# Designing a nanobody against ribonuclease P protein component 1

How do you grip a surface where oily side chains sit among charges of both signs? This site on ribonuclease P protein component 1, from a Candidatus Lokiarchaeota archaeon, mixes isoleucines with acids and arginines, and covering any charged group means compensating for the water it loses.

The target sequence: MKIKPRNIINQKLIGLRVQVLSVHNNLPKWEGLIIDETKNLFIISEKNKKKEIRIPKNGNLFRFYVKNKIIEVNGSLLIGRPEYRIKMKRKY

The starting nanobody: QVQLVESGGGLVQPGGSLRLSCAASGIISDYYIMGWYRQAPGKQRELVARSYRSGYALYADSVKGRFTISRDNDKSTVYLQMNSLKPEDTAVYYCNINQWRDNGSPISNSWGQGTQVTVSS

The two are predicted to dock like this:
Amino acid sequence: MKIKPRNIINQKLIGLRVQVLSVHNNLPKWEGLIIDETKNLFIISEKNKKKEIRIPKNGNLFRFYVKNKIIEVNGSLLIGRPEYRIKMKRKY
Amino acid sequence: QVQLVESGGGLVQPGGSLRLSCAASGIISDYYIMGWYRQAPGKQRELVARSYRSGYALYADSVKGRFTISRDNDKSTVYLQMNSLKPEDTAVYYCNINQWRDNGSPISNSWGQGTQVTVSS
């Protein structure tokens, strides 16, 4: 399925490359792949590292790299269990 | 407190297979990560594989393609299928569980007692 700015909150985000920025000052904080998520967190694997970091969705701006696009989403819009977010907010 | 029970270790010939399992019991949070580590005599403990709730897995380079980690979230159990075993895989294999609250704060990092895997050359 094509990922677009309008439908990204309804998408499976596991496997996407992401840059995390503070919504407060737009300074970059982390970069890596989303490998898991909870209601309030993304679990991100930093490139070339054998460990993960836990990043709150609230308070962060998420810059997704999807093929030839960059899609920025305020993490507050991504709050929710992945199974609920994907299914219940699907666009028609 | 979380308790980990490993099983499935043993002695096997090179090229053989073993399946390890580890069951976690006690108070387990909504979010946790389980994995396998190993320690050979005279060496430091090293990551073998880590399984995430999503189904994503991380592997050490030395075991990619030969080992498969899987997880049963309903039973809080993790498995390690070890194929094409080599003498250098000989080690004590430890189960690990790491738990966090949904806000990202840590709860615990717990280890099993270990199970011996011996691959005779």
């Amino acid at each position: 399925m094509k990922i677009k700015p309008r439908n990204i909150i309804n998408q499976k985000l596991i496997g996407l490359r992401v840059q995390v920025l503070s919504v407060h000052n737009n300074l970059p904080k982390w970069e890596g792949l989303i490998i898991d998520e909870t209601k309030n967190l993304f679990i991100i694997s930093e490139k070339n590292k054998k460990k993960e970091i836990r990043i709150p969705k609230n308070g962060n701006l998420f810059r997704f790299y999807v093929k030839n696009k960059i899609i920025e989403v305020n993490g507050s819009l991504l709050i929710g269990r992945p199974e609920y977010r994907i299914k219940m907010k699907r666009k028609y | 407190q979380v308790q980990l029970v490993e099983s499935g270790g043993g002695l096997v010939q090179p090229g053989g297979s073993l399946r390890l399992s580890c069951a976690a019991s006690g108070i387990i949070s909504d979010y946790y990560i389980m994995g396998w580590y190993r320690q050979a005599p005279g060496k430091q403990r090293e990551l073998v594989a880590r399984s995430y709730r999503s189904g994503y897995a991380l592997y050490a380079d030395s075991v990619k393609g030969r080992f498969t980690i899987s997880r049963d979230n309903d039973k809080s159990t993790v498995y390690l299928q070890m194929n094409s075993l080599k003498p250098e895989d000989t080690a004590v294999y430890y189960c690990n569980i790491n738990q966090w609250r949904d806000n990202g704060s840590p709860i615990s990092n717990s280890w099993g007692q270990g199970t011996q895997v011996t691959v005779s050359s």

All structures and outcomes here are computed predictions, untested by experiment. Numbering runs sequentially along each chain, not by an antibody scheme. Each round edits the working design, the best binder so far, in its binding loops, CDR1 to CDR3.

1. The binder's Ile33 rests against target Glu52, and its Tyr56 against target Ile35. What is the predicted effect on binding of Ile33 to Phe with Tyr56 to Phe? Strongly negative. No reliable binding pose emerges, so neither edit can be singled out, and both are dropped.

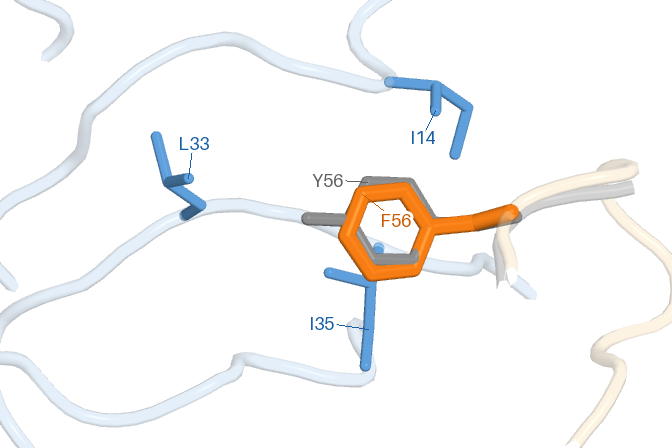
Tyr56 to Phe beside target Ile14, Leu33 and Ile35, with the old side chain gray, the new one orange and target residues blue. Throughout, dashed lines are the polar contacts of just the one model drawn; the text counts only contacts that most of the models share.

2. Asp30 in CDR1 only grazes target Arg81, while Tyr56 in CDR2 leans on target Ile35. Does Asp30 to Tyr with Tyr56 to Trp retain, exceed or fall short of the working design's predicted binding? It exceeds it, and both edits are kept. Tyr30 lies against target Arg81 and Glu83, hydrogen bonding to the latter, and Trp56 covers target Gly15, Leu33 and Ile35. Binder Arg53 and Asp102 gain salt bridges to target Glu83 and Arg81 respectively, though some other contacts go. Broader packing and better charge pairing may both contribute.

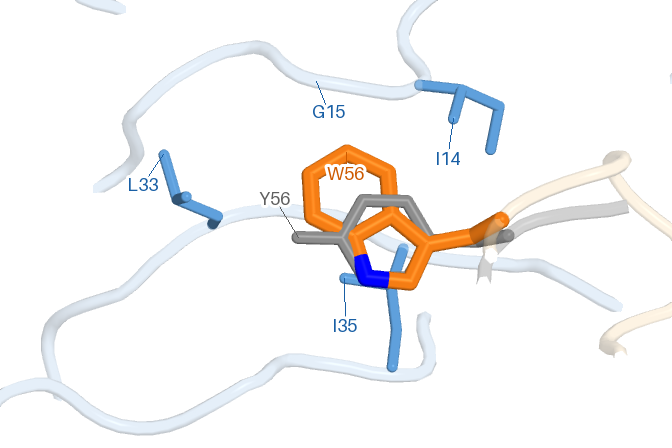
Tyr56 to Trp beside target Ile14, Gly15, Leu33 and Ile35.

3. Ala57 in CDR2 has no lasting contact with the target. Would Ala57 to Thr make predicted binding worse or better? Better, and the edit stays. Thr57 makes no lasting contact either, but binder Asp102 gains a hydrogen bond to the backbone of target Lys39. Any benefit is presumably indirect.

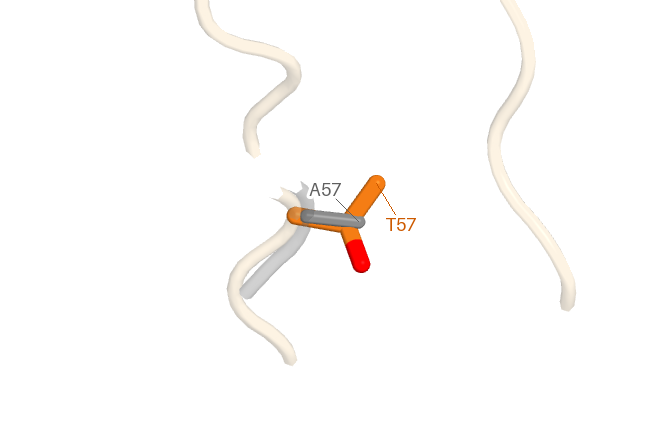
Ala57 to Thr, with no target residue near enough to draw.

4. Binder Tyr52 touches target Ile35 and Asp36 and hydrogen bonds to Glu52, while binder Asp102 holds target Thr38, Lys39 and Arg81. How does Tyr52 to Met with Asp102 to Ser affect modelled binding? Very negatively, leaving no dependable pose. Losing the ring, the charge or both could be responsible.

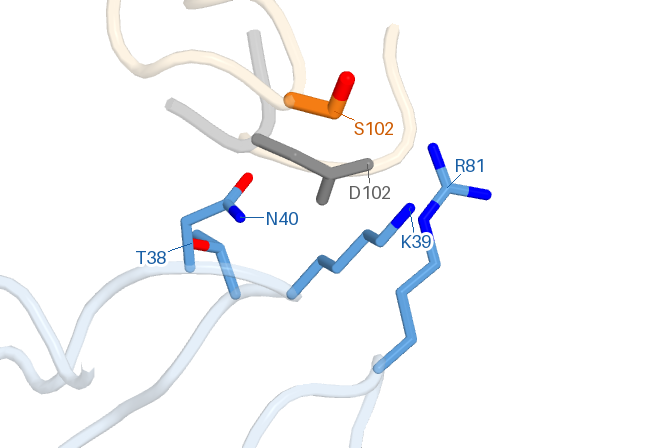
Asp102 to Ser, laid onto the earlier design's pose, with target Thr38, Lys39, Asn40 and Arg81.

5. Arg53 in CDR2 pairs with target Glu83 and makes a backbone hydrogen bond to target Asp36. Does Arg53 to Met match, beat or trail the working design in predicted binding? It trails far behind. The backbone bond survives, but the salt bridge goes, and binder Tyr30 also loses hold of target Glu83. The positive charge seems to secure this corner.

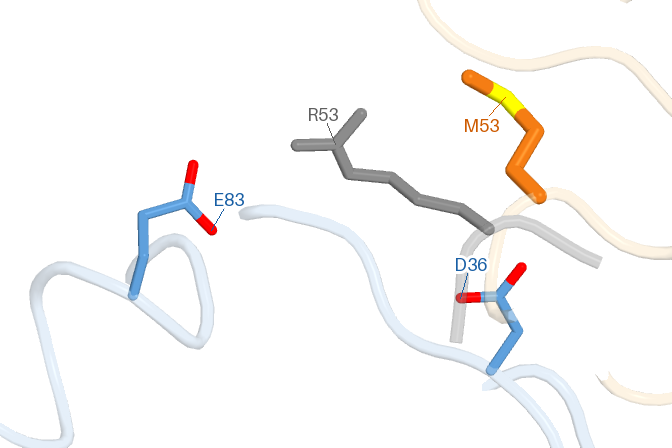
Arg53 to Met with target Asp36 and Glu83.

6. Next to that Arg53, binder Ser54 nestles against target Ile14 and Asp36 and hydrogen bonds to the backbone of target Ile35. Would Arg53 to Asn with Ser54 to Phe be expected to bind worse or better? Much worse. Asn53 bonds to target Asp36 and Phe54 reaches target Ile14 and Pro82, but the arginine's salt bridge and the serine's hydrogen bonds vanish. The new contacts apparently cannot replace that polar network.

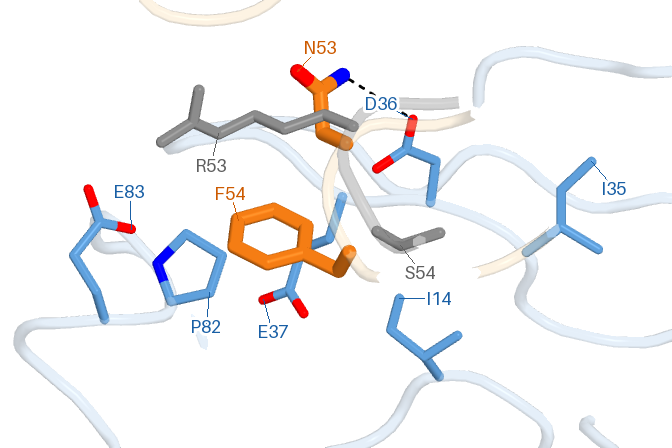
Ser54 to Phe and Arg53 to Asn among target Ile14, Ile35, Asp36, Pro82 and Glu83.

7. Gly104 in CDR3 just brushes target Leu41 and Arg54. What effect does Gly104 to Trp have on computed binding? A large negative one. Trp104 packs against both residues, so the contacts don't explain the result. Perhaps the loop needs glycine's small size or backbone freedom.

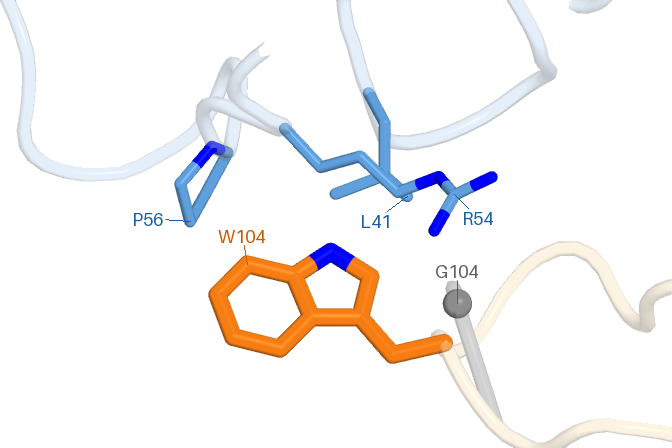
Gly104 to Trp with target Leu41, Arg54 and Pro56.

8. Binder Ser54 hydrogen bonds to target Ile35 and Asp36, and binder Asp102 pairs with target Arg81. Does Ser54 to His with Asp102 to Trp retain, exceed or fall short of the working design's predicted binding? It falls far short, with no convincing pose. Either bulky ring could crowd a spot suited to a short polar side chain.

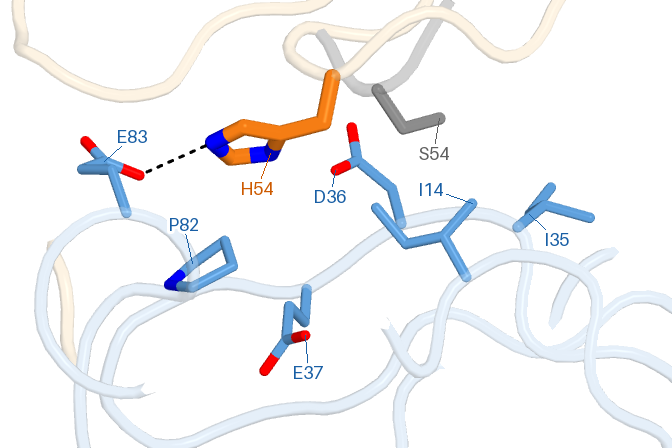
Ser54 to His among target Ile14, Ile35, Asp36, Pro82 and Glu83.

9. Binder Tyr30 lies against target Arg81 and Glu83. Would the reversion Tyr30 to Asp make modelled binding worse or better? Far worse. Asp30 forms a salt bridge with target Arg81, but binder Arg53 and Asp102 both lose theirs. This isolates one edit from round 2 and suggests that the tyrosine supports the charge pairs around it.

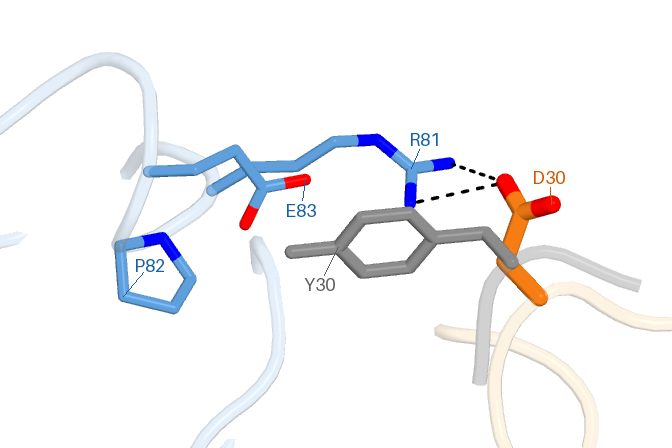
Tyr30 to Asp with target Arg81, Pro82 and Glu83.

10. While binder Tyr30 meets target Arg81 and Glu83, binder Trp56 covers target Leu33 and Ile35. What is the predicted effect of Tyr30 to Ile with Trp56 to Phe? Sharply negative, and the binder cannot be placed reliably. Both replacements are hydrophobic, so oiliness alone seems insufficient at one or both positions.

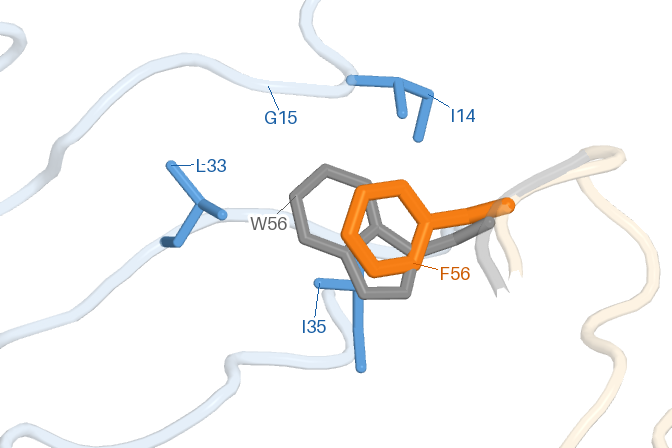
Trp56 to Phe beside target Ile14, Gly15, Leu33 and Ile35.

11. Binder Trp56 still sits on target Leu33 and Ile35. Does Trp56 to Glu preserve, raise or lower expected binding? It lowers it greatly, and no trustworthy pose remains. A carboxylate is probably a poor partner for this oily patch, which offers little in exchange for the water it must shed.

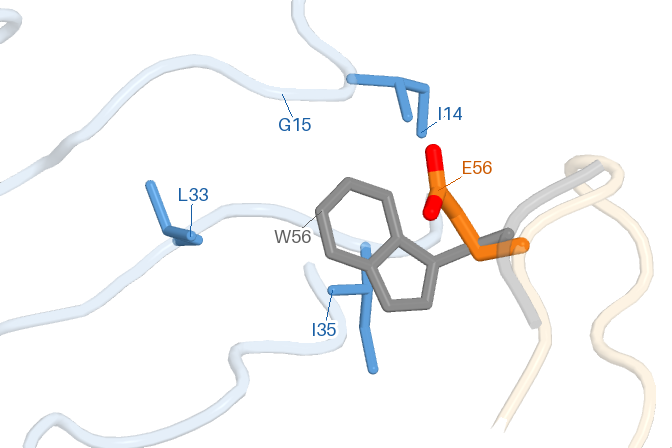
Trp56 to Glu beside target Ile14, Gly15, Leu33 and Ile35.

12. Binder Tyr30 contacts target Arg81 and hydrogen bonds to Glu83. Would Tyr30 to Ala leave predicted binding worse or better? Much worse. Ala30 keeps no steady hold on the target, and the salt bridges of binder Arg53 and Asp102 disappear again. Round 9's loss therefore probably reflects the missing tyrosine, beyond any effect of the added acid.

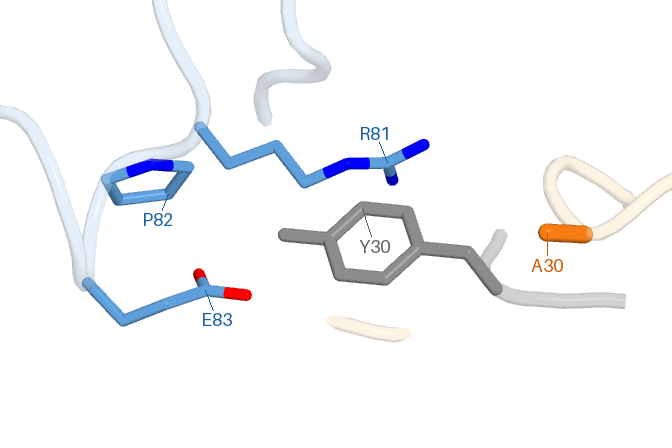
Tyr30 to Ala with target Arg81, Pro82 and Glu83.

13. Trp100 in CDR3 rests against target Arg54. What is the computed effect of Trp100 to Glu on binding? Positive, and the edit joins the working design. Glu100 forms a salt bridge with that arginine, although the binder's framework Asp61 loses one with target Lys50. The arginine appears to prefer an opposite charge to an aromatic face.

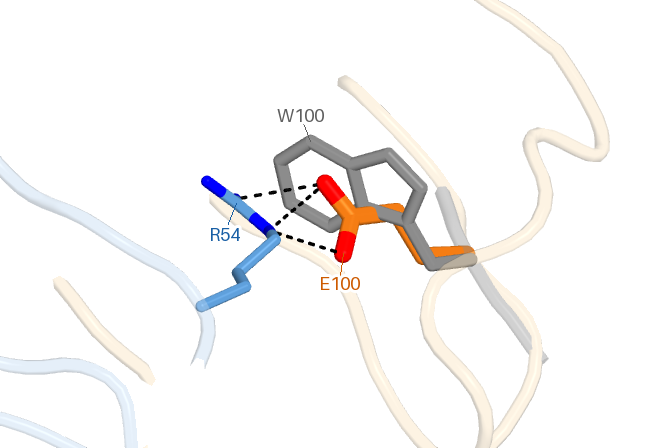
Trp100 to Glu with target Arg54.

14. With Glu100 in place, the binder's Tyr30 still spans target Arg81 and Glu83. Does Tyr30 to Asp now retain, exceed or fall short of the working design's predicted binding? It falls far short. Asp30 again pairs with target Arg81 while binder Asp102 loses that partner, suggesting that the two acids compete.

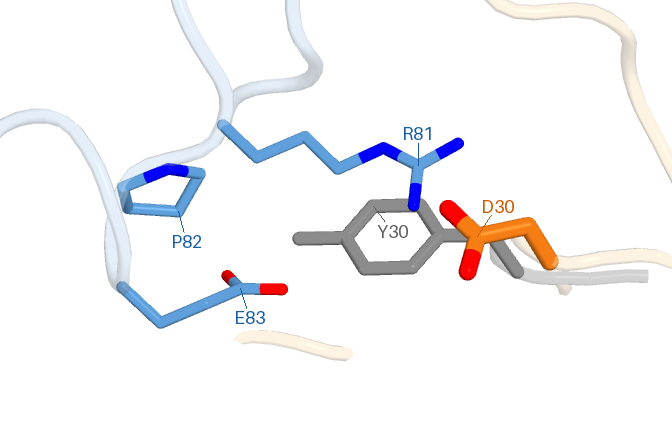
Tyr30 to Asp beside target Arg81, Pro82 and Glu83.

15. Binder Gly104 now only skims target Leu41. Would Gly104 to Lys make modelled binding worse or better? Far worse. Lys104 finds no stable partner, and binder Asp102 loses its contacts with target Thr38. As in round 7, a large side chain here may distort CDR3.

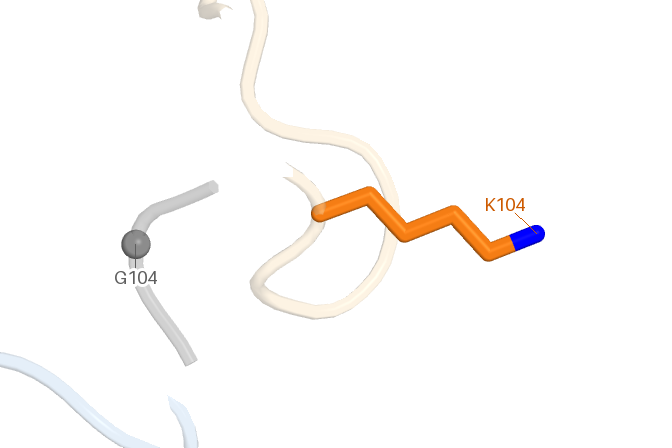
Gly104 to Lys, with the old binder laid onto the new pose and no target residue near enough to draw.

16. Asp102 in CDR3 hydrogen bonds to target Thr38 and Lys39 and pairs with Arg81. What is the predicted effect of Asp102 to Ala? Negative, though less severe than the other losses. Ala102 keeps only the backbone hydrogen bond to target Thr38, so the acid's side-chain contacts likely matter.

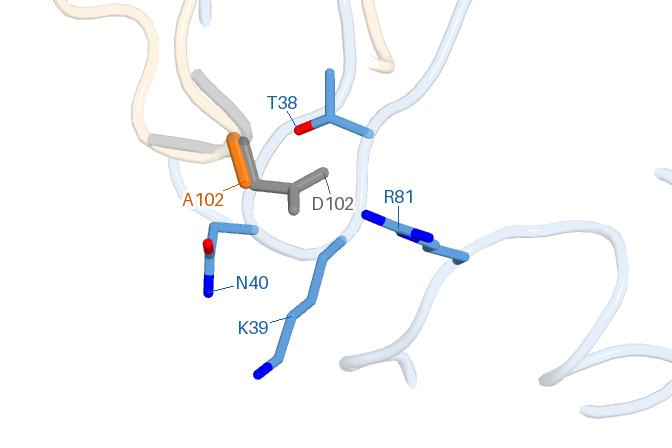
Asp102 to Ala with target Thr38, Lys39, Asn40 and Arg81.

The best design comes from round 13 and carries Asp30 to Tyr, Tyr56 to Trp, Ala57 to Thr and Trp100 to Glu. Its interface is confidently modelled, and it is predicted to bind far better than the start.

Its sequence: QVQLVESGGGLVQPGGSLRLSCAASGIISYYYIMGWYRQAPGKQRELVARSYRSGWTLYADSVKGRFTISRDNDKSTVYLQMNSLKPEDTAVYYCNINQERDNGSPISNSWGQGTQVTVSS

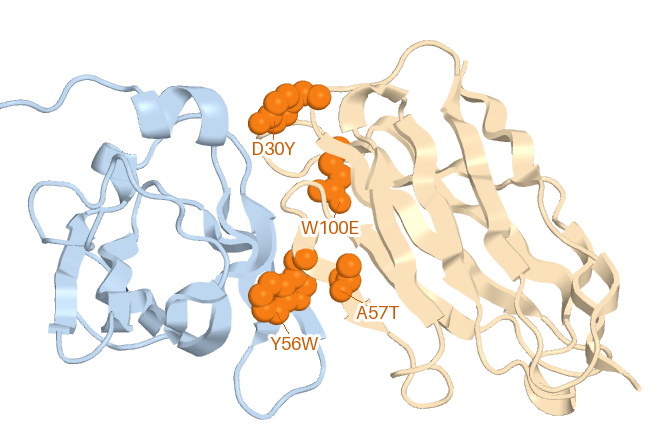
The final complex, with the target pale blue, the binder pale orange and side chains that differ from the start as orange spheres.

What does this target want? At the center, the predictions favor hydrogen bonds and packing along its strands: binder Tyr31, Tyr52 and a small polar Ser54 gather around target Asp36, binder Arg50 pairs with target Glu52, and a broad aromatic Trp56 covers target Ile35. Thr57 seems to help indirectly.

Around that center, they favor matched charges, with binder Arg53 facing target Glu83, binder Glu100 facing target Arg54, and binder Asp102 facing target Arg81. A tyrosine at binder position 30 appears to support the first and last of those pairs.

On the binder, the predictions argue against an acid at 30 or 56, shrinking Tyr30, removing the charge at 53 or 102, and large side chains at 104. Bulk at 54 also looks risky, though it is only tried alongside other edits.